Stepwise mutation of a nanobody against an Acinetobacter LprI domain protein

The target was a lysozyme inhibitor LprI N-terminal domain-containing protein from Acinetobacter.

Target sequence: MLFLSISHAGNINNFRENYVNLSDAYFKSLDDQIQFEYGLKGKEKSNLEQLEAKQKECLVEKSKMNLHQLIIDRYSAYQRYMQDTDEIIQTKNEFKLNQNTAQEHYLALKNELKKTQFSC

Starting nanobody, numbered sequentially along the chain: ELQLVESGGGLVQAGGSLTVSCAASGFGSRYHIVGWSRQAPGKERELVAAILPRGGIIYADTVKGRFTISRDNAKNTLYLQMNSLKPEDTAMYYCAKKNPMRPGNYPYWGQGTQVTVSG

In silico complex, binder last:
Amino acid sequence: MLFLSISHAGNINNFRENYVNLSDAYFKSLDDQIQFEYGLKGKEKSNLEQLEAKQKECLVEKSKMNLHQLIIDRYSAYQRYMQDTDEIIQTKNEFKLNQNTAQEHYLALKNELKKTQFSC
Amino acid sequence: ELQLVESGGGLVQAGGSLTVSCAASGFGSRYHIVGWSRQAPGKERELVAAILPRGGIIYADTVKGRFTISRDNAKNTLYLQMNSLKPEDTAMYYCAKKNPMRPGNYPYWGQGTQVTVSG
Repeated sequence: MLFLSISHAGNINNFRENYVNLSDAYFKSLDDQIQFEYGLKGKEKSNLEQLEAKQKECLVEKSKMNLHQLIIDRYSAYQRYMQDTDEIIQTKNEFKLNQNTAQEHYLALKNELKKTQFSC
Repeated sequence: ELQLVESGGGLVQAGGSLTVSCAASGFGSRYHIVGWSRQAPGKERELVAAILPRGGIIYADTVKGRFTISRDNAKNTLYLQMNSLKPEDTAMYYCAKKNPMRPGNYPYWGQGTQVTVSG
């Protein structure tokens, strides 16, 4: 029983810290992507700008996958963390389906970029 | 349930100023993309301004230098200060939020507030 009490407390603190860190990484990659694309709005991208756009997209997919993997692996902790918000909580299976799609997209981008200066 | 309520629209003369606001009952997370869009009769809805989750701000080219978006997190309120208004700014103004962390997430929209610029 003592080990269960210690494990429970440590799991909640670890989930919160990991969730915040992975969320911040995802938001950083998303802000970078949006600002890059908006800065080029109405302009034709050069070949290098097209590769940089794909790198931004790759980094968004990578960070999103890391965040969603934590949510899938720790779904009960996620539900508990989110129960005090007004957010609609999606099911574990919804996260798993989106994770499969994101992984396919990420791997395709990674392979396309691997021999360029814009590897992810 | 999350609701977005716009207010502050009205009739204003060209060259005038107006502030519209959006209150979100049950809404307070800074992890959303929040912003304003507008739709004039017979036209497509267009982005006016947005605040990104890490605080970056974007504006449509047509409003840069005239409009200012801001957010008061303590009051769960989003603002759009509109200066140097033109007849072309006449539209229904909608606030919106999007949670980019949710898979398949669709933006939430308010009912809109009408801004009419005469002159």

All structures and binding effects described here were predicted by computation, and none was measured in an experiment.

In step 1, L52H reduced predicted binding relative to the starting design. Leu52, in CDR2, had rested against target residues Asp31, Ile34 and Gln35, whereas the histidine variant could not be placed reliably. A polar ring was probably a poorer partner than leucine for the hydrocarbon side chain of Ile34.

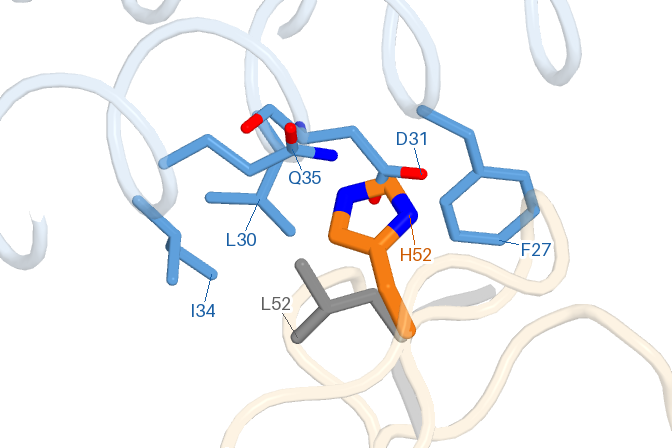
L52H laid onto the earlier design's pose, with the old side chain in gray, the new one in orange and target residues, including Asp31, Ile34 and Gln35, in blue. Only one of the repeated predictions is pictured each time, with dashes for its possible hydrogen bonds; only those that persist from model to model count as bonds in the text.

Step 2 introduced P100A, and the variant was predicted to bind more weakly. Pro100 in CDR3 had contacted target Tyr26, Phe27 and Leu30, with a backbone hydrogen bond to Tyr26. No dependable complex emerged with alanine, perhaps because this design relied on the proline ring for packing or loop stiffness.

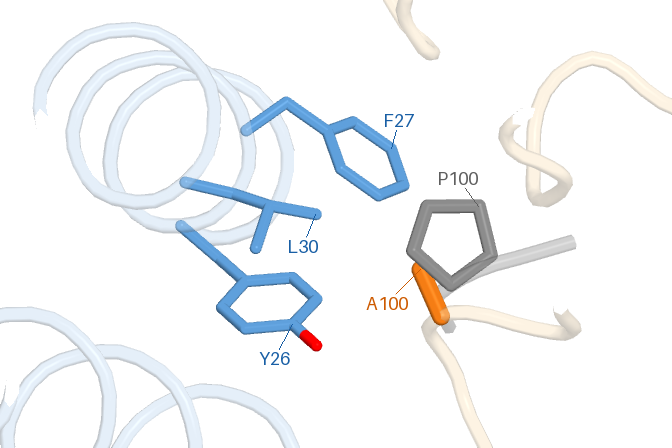
P100A beside target Tyr26, Phe27 and Leu30.

With L52W+R102T in step 3, predicted binding was reduced and the binding mode became uncertain. Tryptophan may have been too bulky for the place Leu52 occupied beside target Ile34, while neutral threonine could not reproduce the salt bridge from Arg102 in CDR3 to target Glu87. Either mutation could have been responsible.

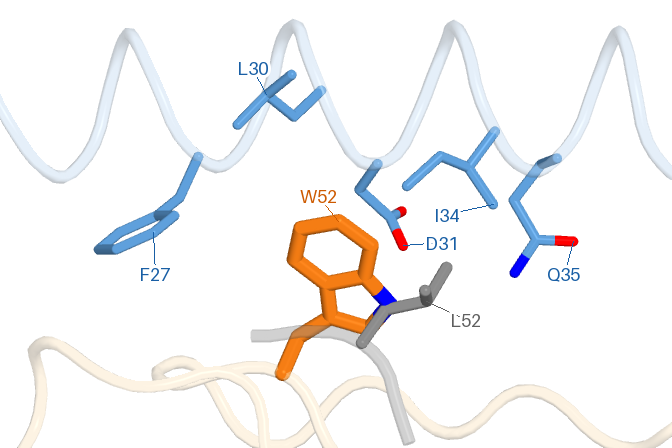
L52W near target Asp31, Ile34 and Gln35.

Step 4 made S29P+Y31K in CDR1, which reduced predicted binding and left no trustworthy placement. Ser29 had only grazed target Glu87, and Tyr31 had lain against target Phe27. Lysine gave up that aromatic pairing and proline may have distorted the loop, but their effects were not separated.

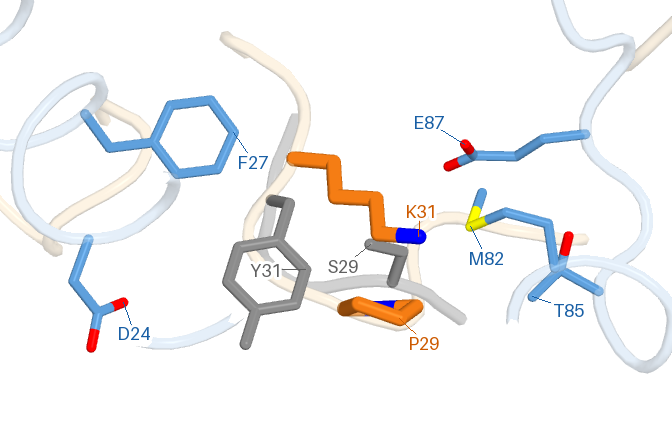
S29P+Y31K with target Asp24, Phe27, Met82 and Glu87.

The step 5 variant, Y31L+P100Y, was predicted to bind more weakly, so the starting design remained the current lead. Both original residues had touched target Phe27. Removing an aromatic ring from one loop and adding one to the other may have spoiled the fit around it, although the modelled complex was too uncertain to show how.

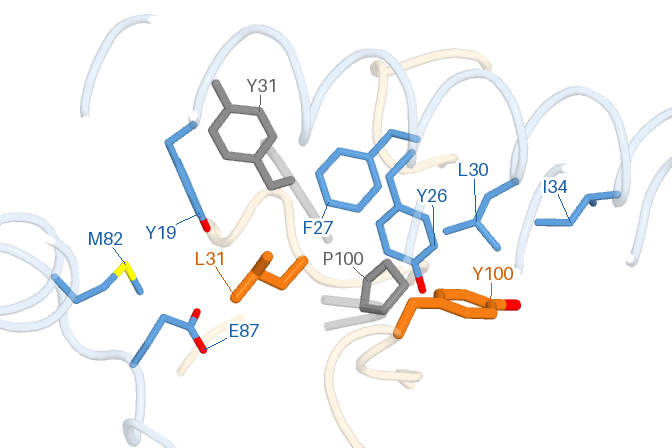
Y31L+P100Y among target Tyr19, Tyr26, Phe27 and Leu30.

In step 6, P53L+P103Q greatly improved predicted binding, and this variant became the current lead. In CDR2, Pro53 had touched only target Phe27; Leu53 also reached Leu30 and formed a backbone hydrogen bond to Asp31. Leucine offers a longer hydrophobic side chain and a backbone NH that proline lacks, both plausibly useful against this helix. In CDR3, Gln103 kept the backbone hydrogen bond to target Gln90 and the packing against Asn98, gave up packing against Gln90 and Phe95, and added a hydrogen bond to Asn98.

Other binder residues adjusted as well. Arg30 came against target Phe27, and Met101 moved its backbone hydrogen bond from target His68 to Gln90, while Arg54 and Pro100 lost their packing with target Asp31 and Phe27, respectively. The gain could not be assigned to either mutation alone.

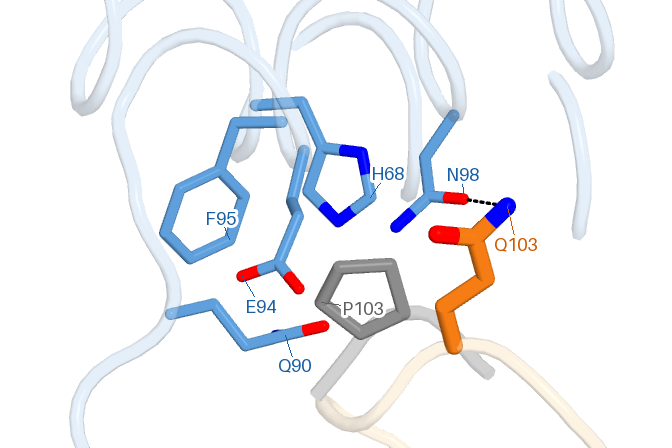
P103Q beside target Gln90, Phe95 and Asn98.

Step 7 tested Y31I+P100W, and predicted binding was reduced relative to the new lead. Tyr31 had by now settled among target Tyr19, Phe27, Met82 and Glu87, but isoleucine reached only Phe27 and Glu87. Trp100 kept the proline's contacts and extended to target Ile34, while binder Arg54 gained a salt bridge to target Asp24 and Arg102 met target Gln90. These additions may have failed to offset the lost tyrosine packing, or the bulky tryptophan may have carried its own cost.

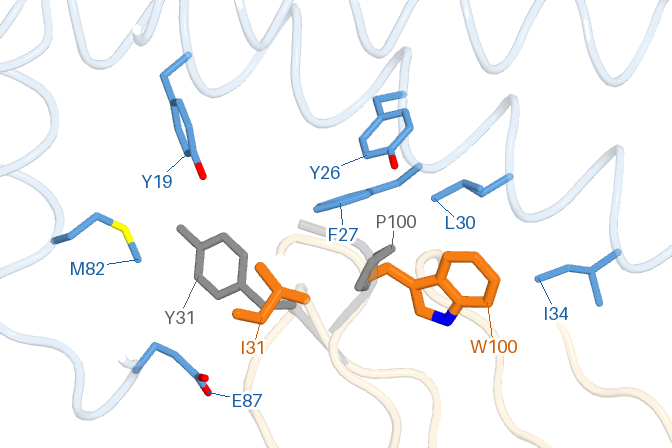
Y31I+P100W with target Tyr19, Phe27, Ile34, Met82 and Glu87.

For Y31E+I58E in step 8, predicted binding was greatly reduced, and no reliable complex was obtained. Tyr31 had faced a largely nonpolar patch, and Ile58 in CDR2 had leaned on target Tyr38. Burying carboxylates at these sites was probably costly, and Glu31 may also have been repelled by target Glu87.

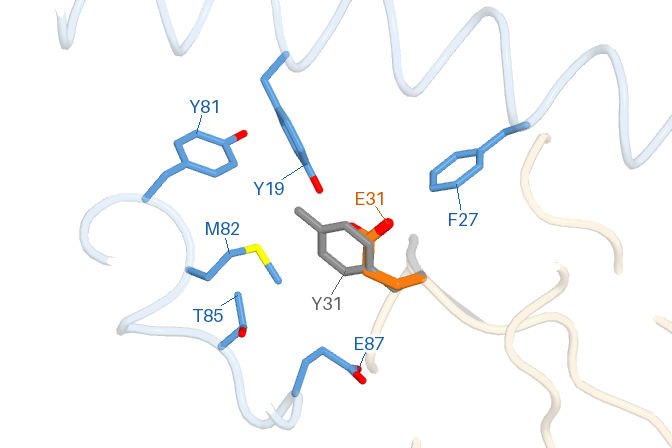
Y31E laid onto the earlier design's pose, near target Tyr19, Phe27, Met82 and Glu87.

Step 9 combined R30H+N99Y, giving a variant predicted to bind more weakly. Arg30 in CDR1 had made a hydrogen bond to target Ser23 and a salt bridge to Asp24 while lying along Phe27; the shorter, mostly uncharged histidine only brushed Phe27. In CDR3, Tyr99 replaced the hydrogen bond from Asn99 to target Glu87 with simple packing. Both sites thus lost polar interactions, which a new salt bridge from binder Arg54 to target Asp24 apparently did not make up for.

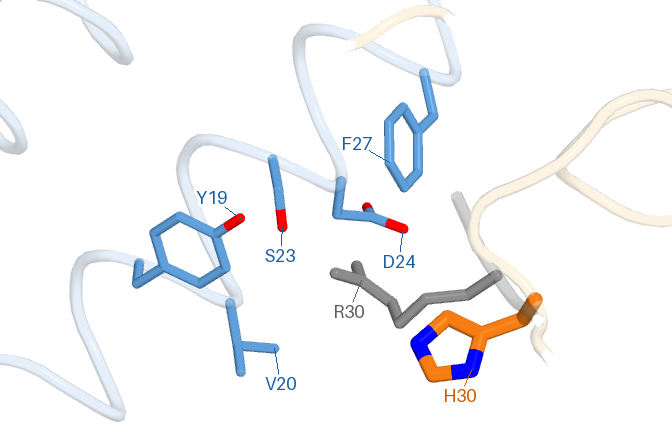
R30H beside target Ser23, Asp24 and Phe27.

In step 10, R30V+L52R sharply reduced predicted binding, leaving the nanobody without a credible position on the target. Valine could not supply the polar bonds of Arg30 to target Ser23 and Asp24. Arginine at position 52 would have brought a long, charged side chain beside target Ile34, a likely mismatch despite the nearby Asp31.

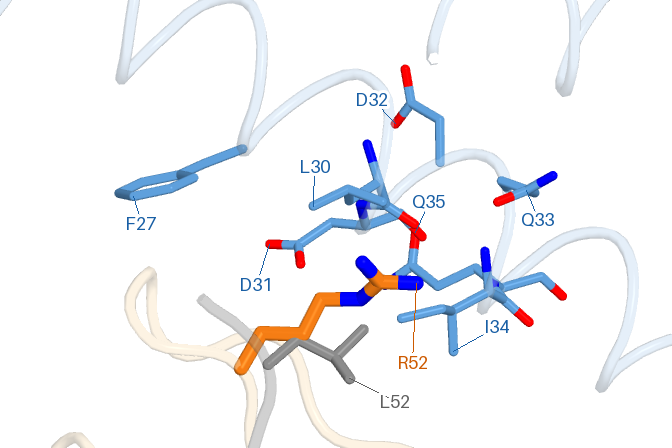
L52R laid onto the earlier design's pose, near target Asp31, Ile34 and Gln35.

Step 11 introduced R54K+P107V, which improved predicted binding and was carried into the current lead. Lys54 in CDR2 kept the arginine's packing against target Phe27 and Lys28 and its backbone hydrogen bond to Asp31, and added a salt bridge to Asp24 and packing against Asp31. The slimmer cation may have fitted better between these aspartates. Binder Gln103 meanwhile lost its packing with target Asn98. Position 107 in CDR3 had no persistent target contact before or after, but an indirect contribution through loop shape remained possible.

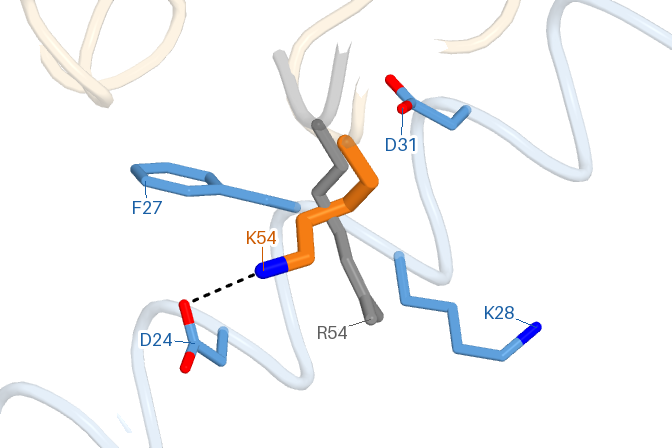
R54K among target Asp24, Phe27, Lys28 and Asp31.

Step 12 applied P100A to this lead, and the variant was predicted to bind more tightly, becoming the current lead in turn. By this stage Pro100 had rested only on target Leu30, and Ala100 lay against Phe27 instead. Binder Ser29 and Tyr31 gained hydrogen bonds to target Glu87 and Tyr19, respectively, and Gln103 recovered its packing with target Asn98 while losing its backbone hydrogen bond to Gln90. The same mutation had reduced predicted binding in step 2, so its effect depended on the surrounding sequence. The intervening mutations may have shifted the loops enough that a smaller, less constrained residue let them settle better.

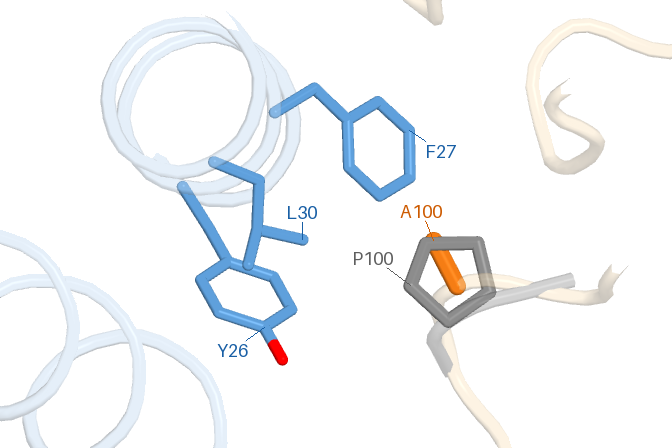
P100A with target Tyr26, Phe27 and Leu30.

With R30T in step 13, predicted binding was reduced. Threonine lost the arginine's bonds to target Ser23 and Asp24 and scarcely reached Phe27. The hydrogen bonds just gained by binder Ser29 and Tyr31 also disappeared, as did the packing of Ala100 against target Phe27. This single mutation isolated the value of Arg30 and suggested that its long, charged side chain helped hold neighbouring residues in place.

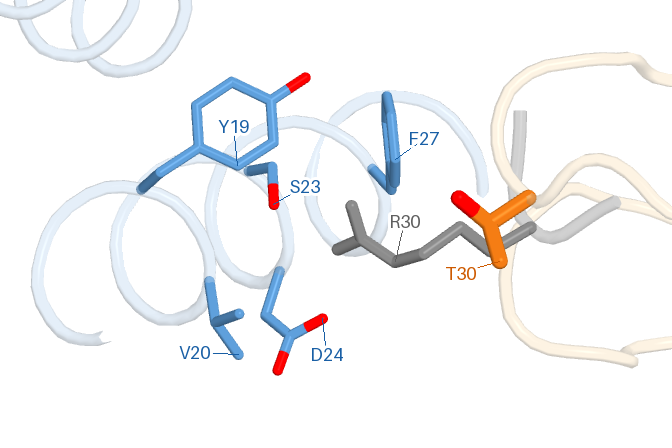
R30T near target Tyr19, Ser23, Asp24 and Phe27.

The step 14 variant, L53D, was predicted to bind much more weakly and had no well-defined binding mode. Leu53 had covered target Phe27 and Leu30 while making a backbone hydrogen bond to Asp31. Aspartate probably both removed hydrophobic packing and set a negative charge beside that acidic residue.

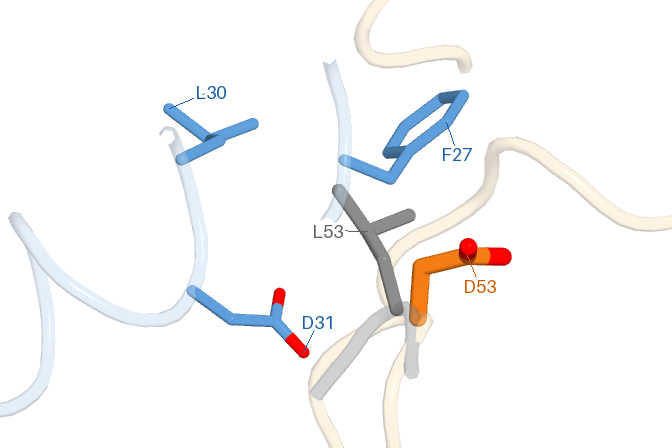
L53D beside target Phe27, Leu30 and Asp31.

In step 15, Q103S+Y106T left predicted binding essentially unchanged, and the current lead was kept. In that lead Gln103 made a hydrogen bond to target Lys64 and rested against Asn98, whereas serine only skimmed Gln90 and Asn98. Position 106, also in CDR3, had no lasting contact with either residue in place. The glutamine's contacts therefore seemed to add little.

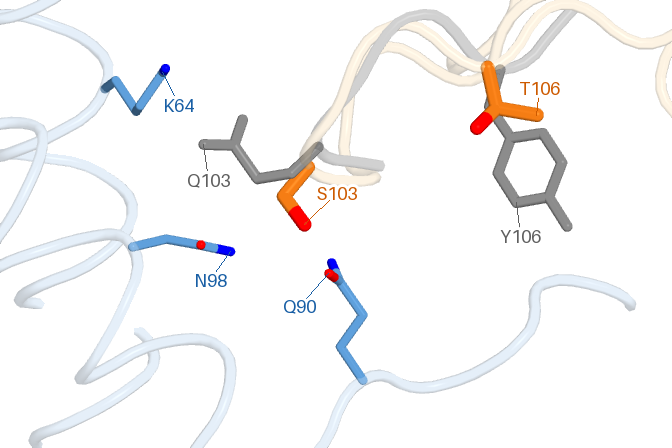
Q103S+Y106T with target Lys64, Gln90 and Asn98.

Step 16 made R30S+I33L in CDR1, and predicted binding was reduced. Leu33 packed against target Ile34, which Ile33 had hardly reached. Ser30, however, lost the bonds to target Ser23 and Asp24 and most of the contact with Phe27, and the hydrogen bonds from binder Ser29 and Tyr31 vanished again. The resemblance to step 13 pointed to the missing arginine as the likelier cause.

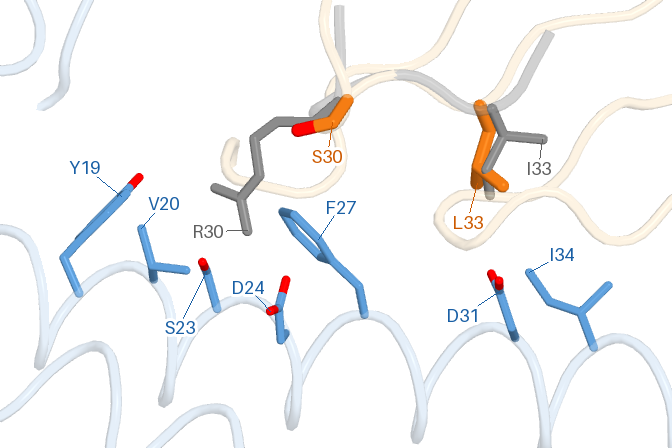
R30S+I33L near target Ser23, Asp24, Phe27 and Ile34.

For I58L+Q103S in step 17, predicted binding was about unchanged, and the mutations were not adopted. Leu58 met target Tyr38 as isoleucine had, consistent with their similar size and hydrophobicity. Ser103 lost the hydrogen bond to target Lys64 and only grazed Asn98, again without evident cost.

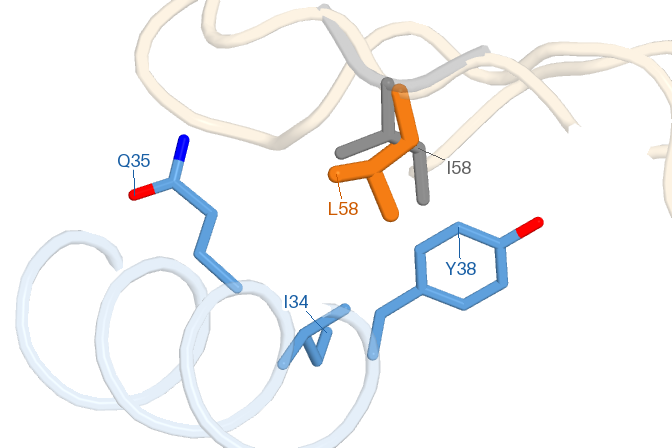
I58L beside target Ile34, Gln35 and Tyr38.

The best design was the lead from step 12, carrying P53L+R54K+P100A+P103Q+P107V. It was predicted to bind much more tightly than the starting nanobody, and its interface was modelled with confidence.

Final sequence: ELQLVESGGGLVQAGGSLTVSCAASGFGSRYHIVGWSRQAPGKERELVAAILLKGGIIYADTVKGRFTISRDNAKNTLYLQMNSLKPEDTAMYYCAKKNAMRQGNYVYWGQGTQVTVSG

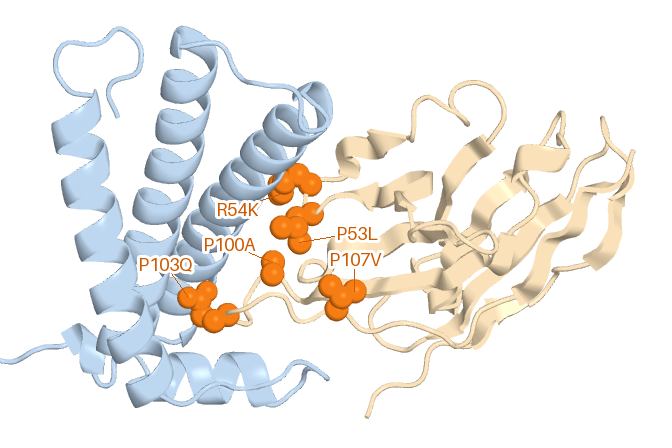
The whole final complex, with the target in pale blue, the binder in pale orange and the side chains that differ from the start as orange spheres.

Overall, the predictions favored a binder that surrounded target Phe27 and Leu30 with nonpolar groups and met target Asp24 with positive charge. Single mutations supported arginine at binder position 30 and leucine at positions 52 and 53. Lysine at 54, tyrosine at 31 against target Tyr19, Phe27 and Met82, and isoleucine or leucine at 58 against target Tyr38 were also favored, though only on the evidence of paired mutations. In CDR3, Asn99 supplied a hydrogen bond to target Glu87, and Met101, which was never varied, lay against target Tyr26, Phe27 and Leu67. Alanine was preferred at 100 only in the design already changed at 53, 54, 103 and 107, and position 103 accepted glutamine or serine.

The predictions disfavored acidic residues on the hydrophobic contacts, most clearly at binder position 53 and jointly at 31 and 58. Designs also fared worse when they shortened Arg30, replaced Tyr31, put a polar or bulky residue at 52, or carried a large aromatic ring at 100.